Designing a minibinder against invasion protein IalB

The target is invasion protein IalB from Aminobacter sp. AP02, possibly a single domain of it: MIFGVAGQANAQDVTPSALSETYGDWIVQCVNAAAPKQQEQEPATKRICQVSQSLAQGNSNQRILMIVFEDTAKDKQPLAGTVIAPFGIDLQSGLALRIKDDVYAKAAYKTCLPQGCVAPVAVDAKFEAALRANEKLTVAMTASDTGAPVTLDVSLKGLAQSLDRLKKLAAAGG

The starting binder is an 82-residue, three-helix design: SQAERDNRKLEELMRQLLLFKSLAQSIDMSDEQVQQFLQVAEEYKRRALKYAQSEEQREAVRENYRQVQRAAEESAERYRQQ

This is the structural model for those sequences.
């Protein structure tokens, strides 16, 4: 679904309310955040953007996983992730993010929402490079009832393009 | 400065509202689940308005929340169609 400039022929009074672009299996979404006023060099418009993929189905008899990446505007760690994990996992064990046989991040769950349990993930430069260079990310969790490993595979198709777009769009306000 | 810290907090809260929109788009929720979902999202809106420094920023927060509401309503419609 795309709602770019589907409105008027003229640009007067047009205020973009949302942007949604798809790259492979990833969706870039943005909202207008409005820049802080008048530090001489401030751009007039700022966007907040996220790249996401969901492994969910509608009838709720399947587990829901969502993974989100966003720009932090921090020089040392410019990218951050969030995993929304399905219920039924062992919270104490956290989760791991793997590409092939390598673990690139481990995360603790921070809180649970009615839609799943939230794990913030730090994405360093090594992990970002691997995300851009590979086709599959594995989210490894632990089942609460059995202690058995639970893994879900996430396609990385289009993620590199999505991350490039994310950084370009998010930088407009700074 | 305090203004810079408040703006960073505002942006963090707006990122959470965008996350709520994406969650609602990714899952089909009953009307009861939507009610609980929006109760949480509305608290994020309220906190974001506290840190907004201009009317333009306040309107951006309100519009962001309206998008969450629309996504949640569409989620409920998908749920009912199953």
């Amino acid at each position: 679904m795309i709602f770019g400039v589907a409105g008027q022929a003229n640009a007067q009074d047009v205020t973009p309310s949302a942007l949604s672009e798809t790259y492979g299996d990833w969706i870039v979404q943005c909202v207008n955040a409005a820049a802080p006023k008048q530090q001489e060099q401030e751009p007039a418009t700022k966007r907040i953007c996220q790249v996401s993929q969901s492994l969910a189905q509608g009838n709720s008899n399947q587990r829901i996983l969502m993974i989100v990446f966003e720009d932090t505007a921090k020089d040392k760690q410019p990218l951050a992730g969030t995993v929304i994990a399905p219920f039924g996992i062992d919270l104490q064990s956290g989760l791991a993010l793997r590409i092939k046989d390598d673990v690139y991040a481990k995360a603790a769950y921070k809180t649970c929402l009615p839609q799943g349990c939230v794990a913030p993930v730090a994405v360093d430069a090594k992990f970002e490079a691997a995300l851009r260079a590979n086709e599959k990310l594995t989210v490894a969790m632990t089942a609460s009832d059995t202690g058995a490993p639970v893994t879900l595979d996430v396609s990385l198709k289009g993620l590199a393009q999505s991350l490039d777009r994310l950084k370009k769009l998010a930088a407009a306000g700074g | 400065s305090q203004a810079e810290r408040d703006n960073r907090k505002l942006e963090e809260l707006m990122r959470q509202l965008l996350l709520f929109k994406s969650l609602a788009q990714s899952i089909d929720m009953s009307d009861e689940q939507v009610q609980q979902f929006l109760q949480v999202a509305e608290e994020y809106k309220r906190r974001a308005l506290k840190y907004a420094q201009s009317e333009e920023q306040r309107e951006a927060v309100r519009e962001n929340y309206r998008q969450v509401q629309r996504a949640a309503e569409e989620s409920a419609e998908r749920y009912r169609q199953q």

The site is a stretch of target strands and the loops around them. Binder helix 1 lies across target Q29, V31, I48, Q50, M66 and I84, with the charged K46 and E70 alongside. Helix 2 and the loop before it meet target Q115, while helix 3 reaches target V31, A33 and A34.

All structures and outcomes here are model predictions, not experimental results. Each mutant is made from the running best and compared with it, and replacements always refer to the binder.

What do D6E, E12K and F37L do to the starting design? The prediction is essentially unchanged, so the start remains the running best. Binder positions 6 and 12 have no steady contact with the target before or after. In helix 2, leucine rests against target Q115 as phenylalanine did, which suggests that this contact does not need an aromatic ring.

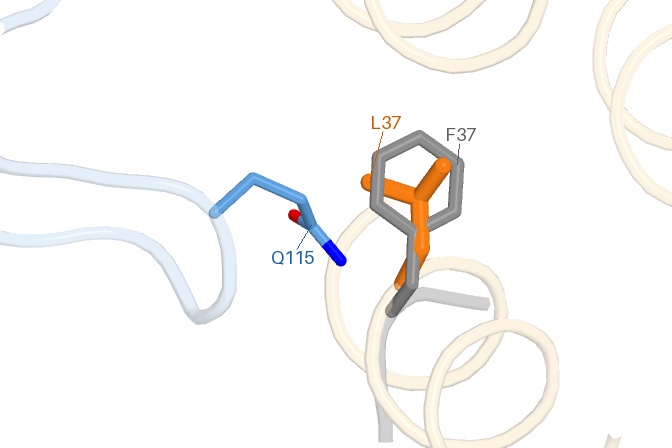
F37L beside target Q115, with the old side chain in gray, the new one in orange and target residues in blue. The close-ups each come from a single predicted structure, whose polar contacts are dashed; the text follows the consensus of the predictions, so the two can differ.

How does the mutant with L18D, L23V and D28Y fare? It is strongly disfavored by the calculation and is dropped. The model cannot place it reliably, so only the old contacts offer clues. Binder L18 lay among target Q29, V31, I48, C49 and Q50, and L23 against target M66 and I84, while D28 hardly met the target. Burying a charge at 18 is probably costly, and the shorter valine may add to the damage.

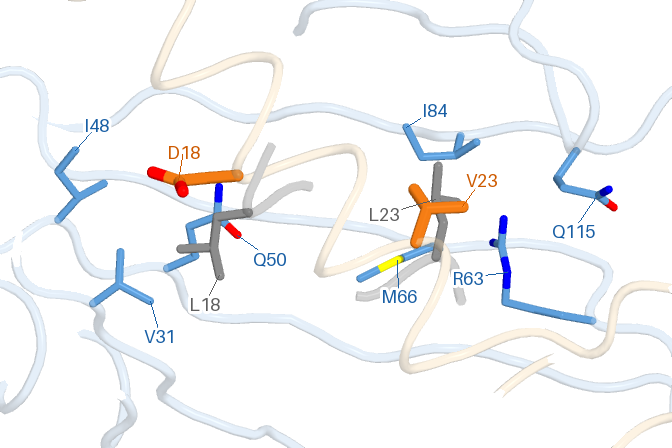
L18D and L23V with target V31, I48, Q50, M66 and I84.

What about R15G, K21A and L23F? This mutant scores about level with the running best and is not kept. Glycine at 15 gives up packing against target I48 and E70 but retains the backbone hydrogen bond to target Q50. Alanine at 21 loses a hydrogen bond to target Q29, and phenylalanine at 23 keeps target M66 while trading I84 for Q115. Either these side chains are negotiable, or gains and losses cancel.

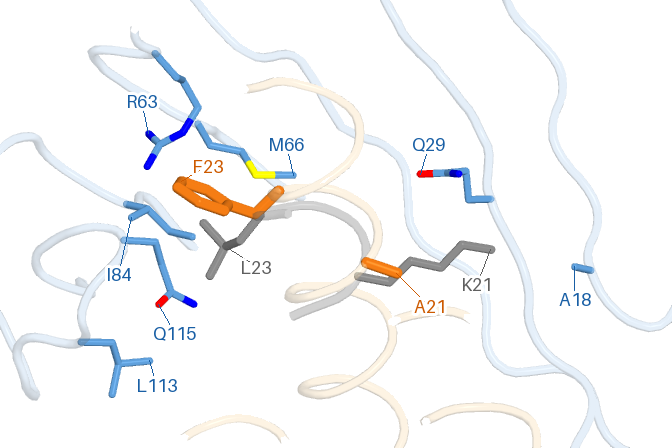
L23F and K21A with target Q29, M66, I84 and Q115.

Where do E11D, E63Q and Q82M leave the design? They come out behind in the prediction and are discarded. Aspartate at 11 still forms a salt bridge with target K46, but no longer packs against K46 and I48, so glutamate's extra length may matter. Binder position 63 stays marginal, and the terminal M82 gains a contact with target N61.

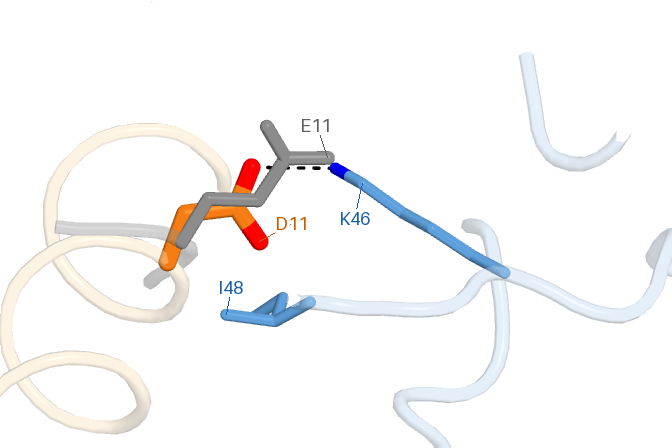
E11D with target K46 and I48.

What happens with L10Y and D28Q? The pair is computed to be favorable and becomes the running best. Binder L10 had no steady partner, whereas the larger tyrosine reaches target A33. In the loop after helix 1, Q28 settles against target N61 with a hydrogen bond between the two backbones, and binder S26 gains one to target S54. Both replacements extend the interface, and either could be responsible.

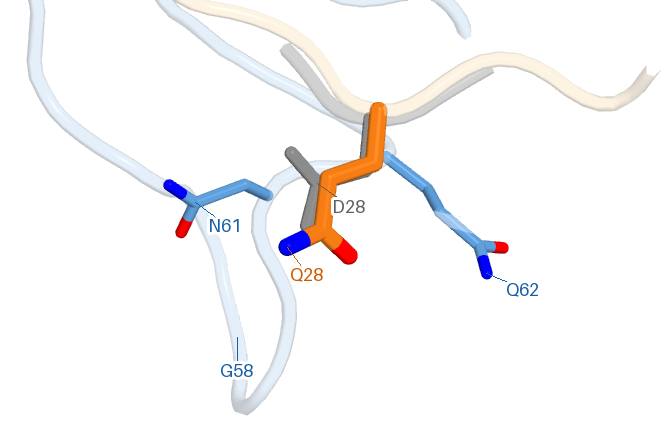
D28Q with target G58, N61 and Q62.

How do L19N and Q67N compare? They score far below the running best and are left behind. Binder L19 only brushed target Q50, M66, V68 and I84. Asparagine adds a hydrogen bond to target Q50, but binder R15 loses its own, and a polar group may sit poorly beside this largely nonpolar patch. Position 67 in helix 3 is peripheral with either residue.

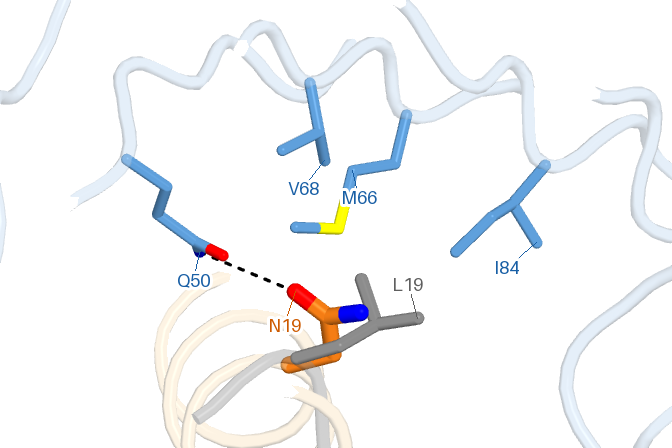
L19N with target Q50, M66, V68 and I84.

What is the effect of M14I, K21I and S54T? Together they are expected to enhance affinity, and all are carried forward. Binder M14 was touching only target A33, and isoleucine reaches target I48 as well, a plausible benefit of a branched hydrophobic side chain here. Binder I21 grazes target Q29 and V31, while T54 trades packing on target K37 for light contact along that loop. Binder Y10 also gains a hydrogen bond to the backbone of target A34.

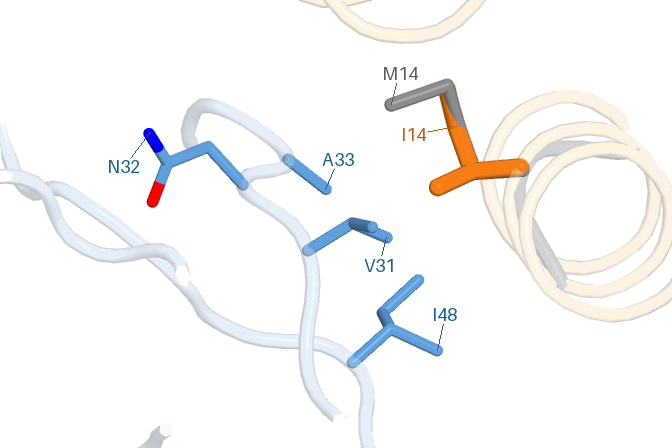
M14I with target V31, N32, A33 and I48.

What follows from L18T, E56Y and Y79N? The mutant falls far behind in the prediction and is set aside. Threonine at 18 holds on to target V31 and Q50 but loses Q29 and C49, so it may be too small and polar for the spot. In helix 3, Y56 finds target E42 and P43 without rescuing the design, and position 79 has no steady contact either way.

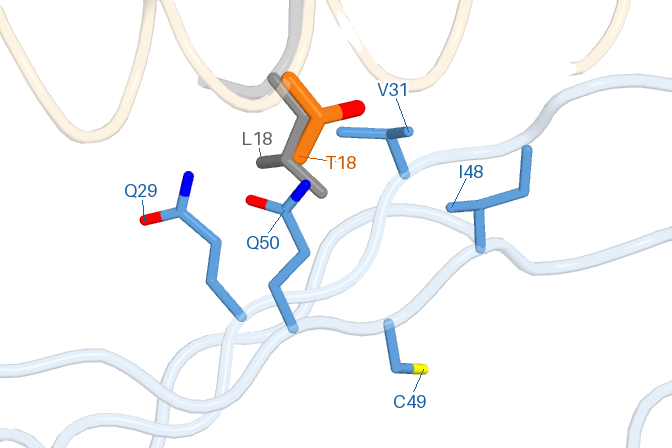
L18T with target Q29, V31, I48, C49 and Q50.

And F20L, S22G and Q28D? This mutant scores above the running best and takes its place. Local contacts do not explain the gain: L20 loosens from target L113, and G22 gives up hydrogen bonds to target Q29 and Q50. Smaller side chains may let helix 1 seat better, since binder L18 regains target I48 and R15 recovers its backbone bond to target Q50. The restored D28 bonds to the backbone of target N61, so that interaction does not require glutamine.

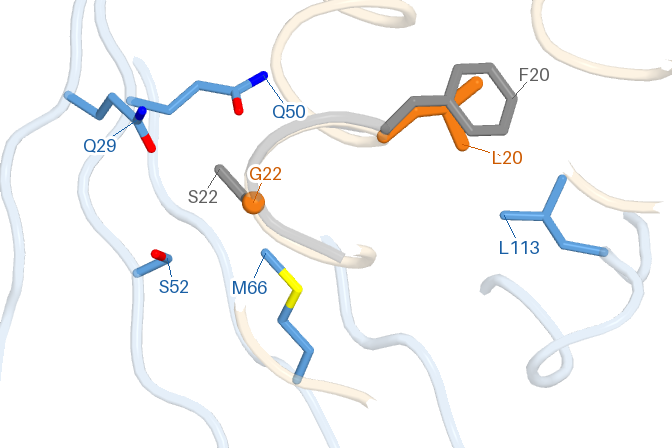
S22G and F20L with target Q29, Q50, M66 and L113.

What comes of Y10W, E11I and I21Q? They are disfavored by the calculation and not retained. Tryptophan at 10 packs against target A33 and I48 but lacks tyrosine's hydrogen bond, by now made to the A33 backbone. Isoleucine at 11 keeps target I48 but cannot form the salt bridge to K46, and position 21 stays marginal. The binder shifts, with I14 leaving target A33 and I48, perhaps because those polar anchors are gone.

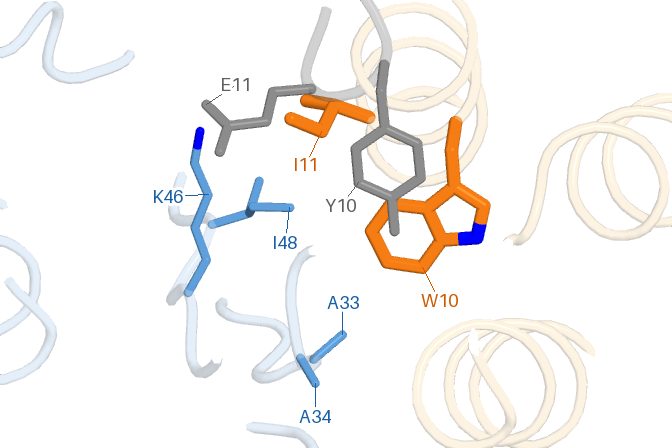
E11I and Y10W with target A33, A34, K46 and I48.

How does the design respond to Y44W and N64T? The calculation sees little difference, and the running best stands. Binder position 44 goes from skimming target L113 to no steady contact. Threonine at 64 still leans on target V31 but loses asparagine's hydrogen bond to the backbone of target N32, which therefore seems to contribute little.

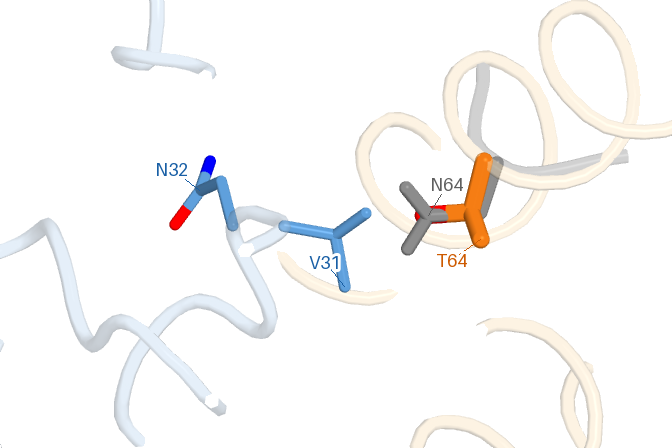
N64T with target V31 and N32.

What do N7P, R15E and Q36A bring? They are expected to reduce affinity sharply and are dropped. Binder R15 had a salt bridge with target E70, and glutamate keeps the packing but puts like charges together. Since the mutant with glycine here was tolerated, repulsion is a likelier problem than the missing arginine. Proline at 7 loses target P36 and may also distort helix 1, while binder A36 still touches target P114.

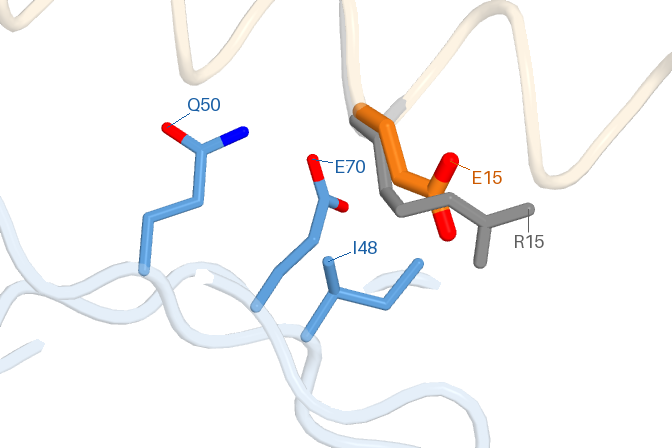
R15E with target I48, Q50 and E70.

How do L23V, I27H and Q36M perform? The combination is computed to be unfavorable and goes no further. Valine at 23 keeps target Q115 but falls short of M66 and I84, suggesting that this position needs reach. Histidine at 27 exchanges target Q62 and I64 for R63, and neighboring binder D28 loses its hold on target N61. Position 36 stays against target P114.

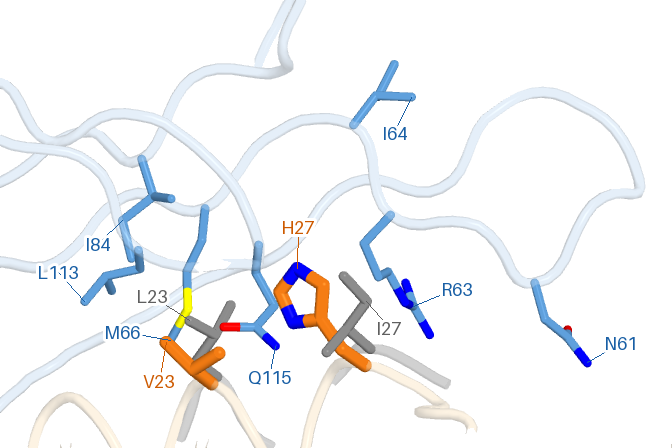
L23V and I27H with target N61, R63, I64, M66, I84 and Q115.

What about L19T, Q53D and A60T? This mutant scores well below the running best, which stays in place. Threonine at 19 adds a hydrogen bond to target Q50 and touches M66, but gives up leucine's packing on target I84. As with asparagine, a new polar bond seems a poor exchange for hydrophobic bulk. Binder position 53 remains peripheral, and position 60 keeps target N32 and A33.

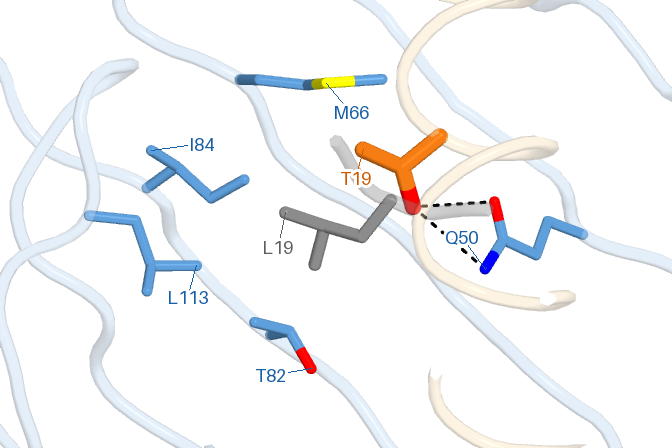
L19T with target Q50, M66 and I84.

Where do L20E, F37I and Y79R land? They come out far behind in the prediction and are not adopted. Glutamate at 20 bonds to target Q115 but brings a charge to a position that bordered the nonpolar target L113. Isoleucine at 37 still contacts target Q115, while arginine at 79 loses tyrosine's contact with target Q62. Binder I27 lets go of both target glutamines, so this end of the interface may be unsettled.

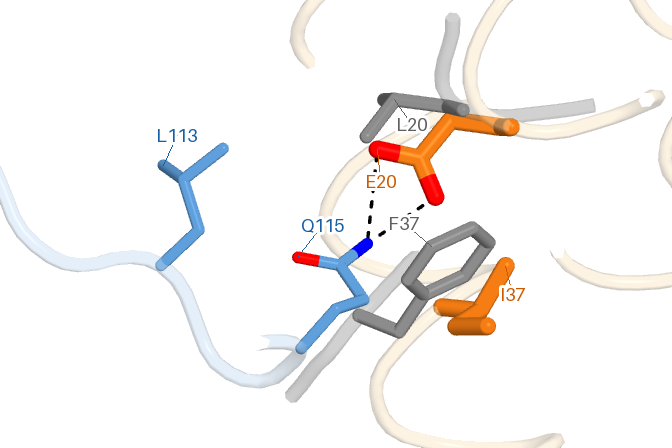
F37I and L20E with target L113 and Q115.

What do L18Y and N64K do? The calculation heavily disfavors them, and they are discarded. No reliable binding arrangement emerges. Binder L18 and N64 both touched target V31, so a bulky ring and a long charged side chain may crowd that surface, though their effects cannot be separated.

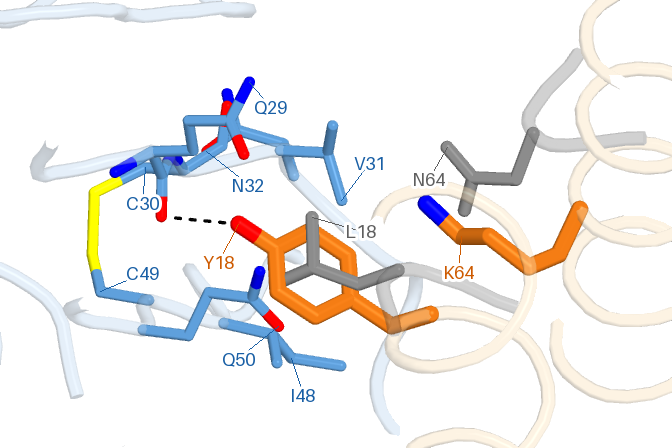
L18Y and N64K with target Q29, V31, N32, I48 and Q50.

The best design overall carries L10Y, M14I, F20L, K21I, S22G and S54T, with position 28 back at aspartate. It scores far above the start and has a confidently predicted interface: SQAERDNRKYEELIRQLLLLIGLAQSIDMSDEQVQQFLQVAEEYKRRALKYAQTEEQREAVRENYRQVQRAAEESAERYRQQ

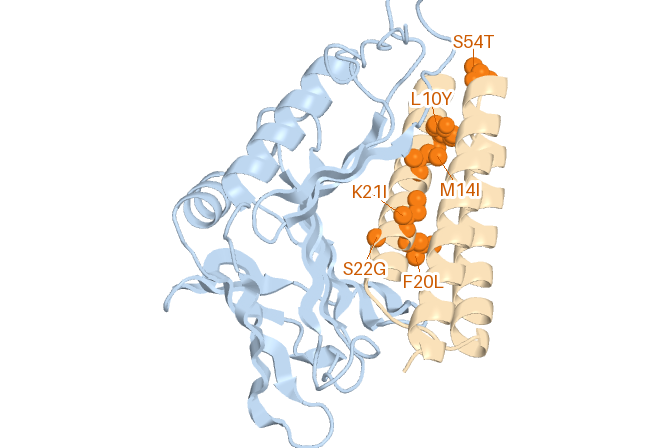
The final complex, with the target in pale blue, the binder in pale orange and side chains that differ from the start as orange spheres.

What does this target want from a binder? Every mutant combined replacements, so individual preferences are inferences, but the predictions favor a hydrophobic face on helix 1. That means leucine at 18 against target V31 and I48, isoleucine at 14 by target A33 and I48, and leucine-sized nonpolar side chains at 19 and 23 for the target M66 and I84 patch.

Around that face, they favor Y10 bonding to the target backbone at A33, E11 pairing with target K46, and R15 facing target E70. Glycine at 22 and leucine at 20 may help the helix settle, while binder I27 and the backbone of residue 28 hold the target loop around N61. The predictions argue against polar or oversized residues at 18, polar ones at 19, valine at 23, and negative charge at 15 or 20, even where a new hydrogen bond is on offer.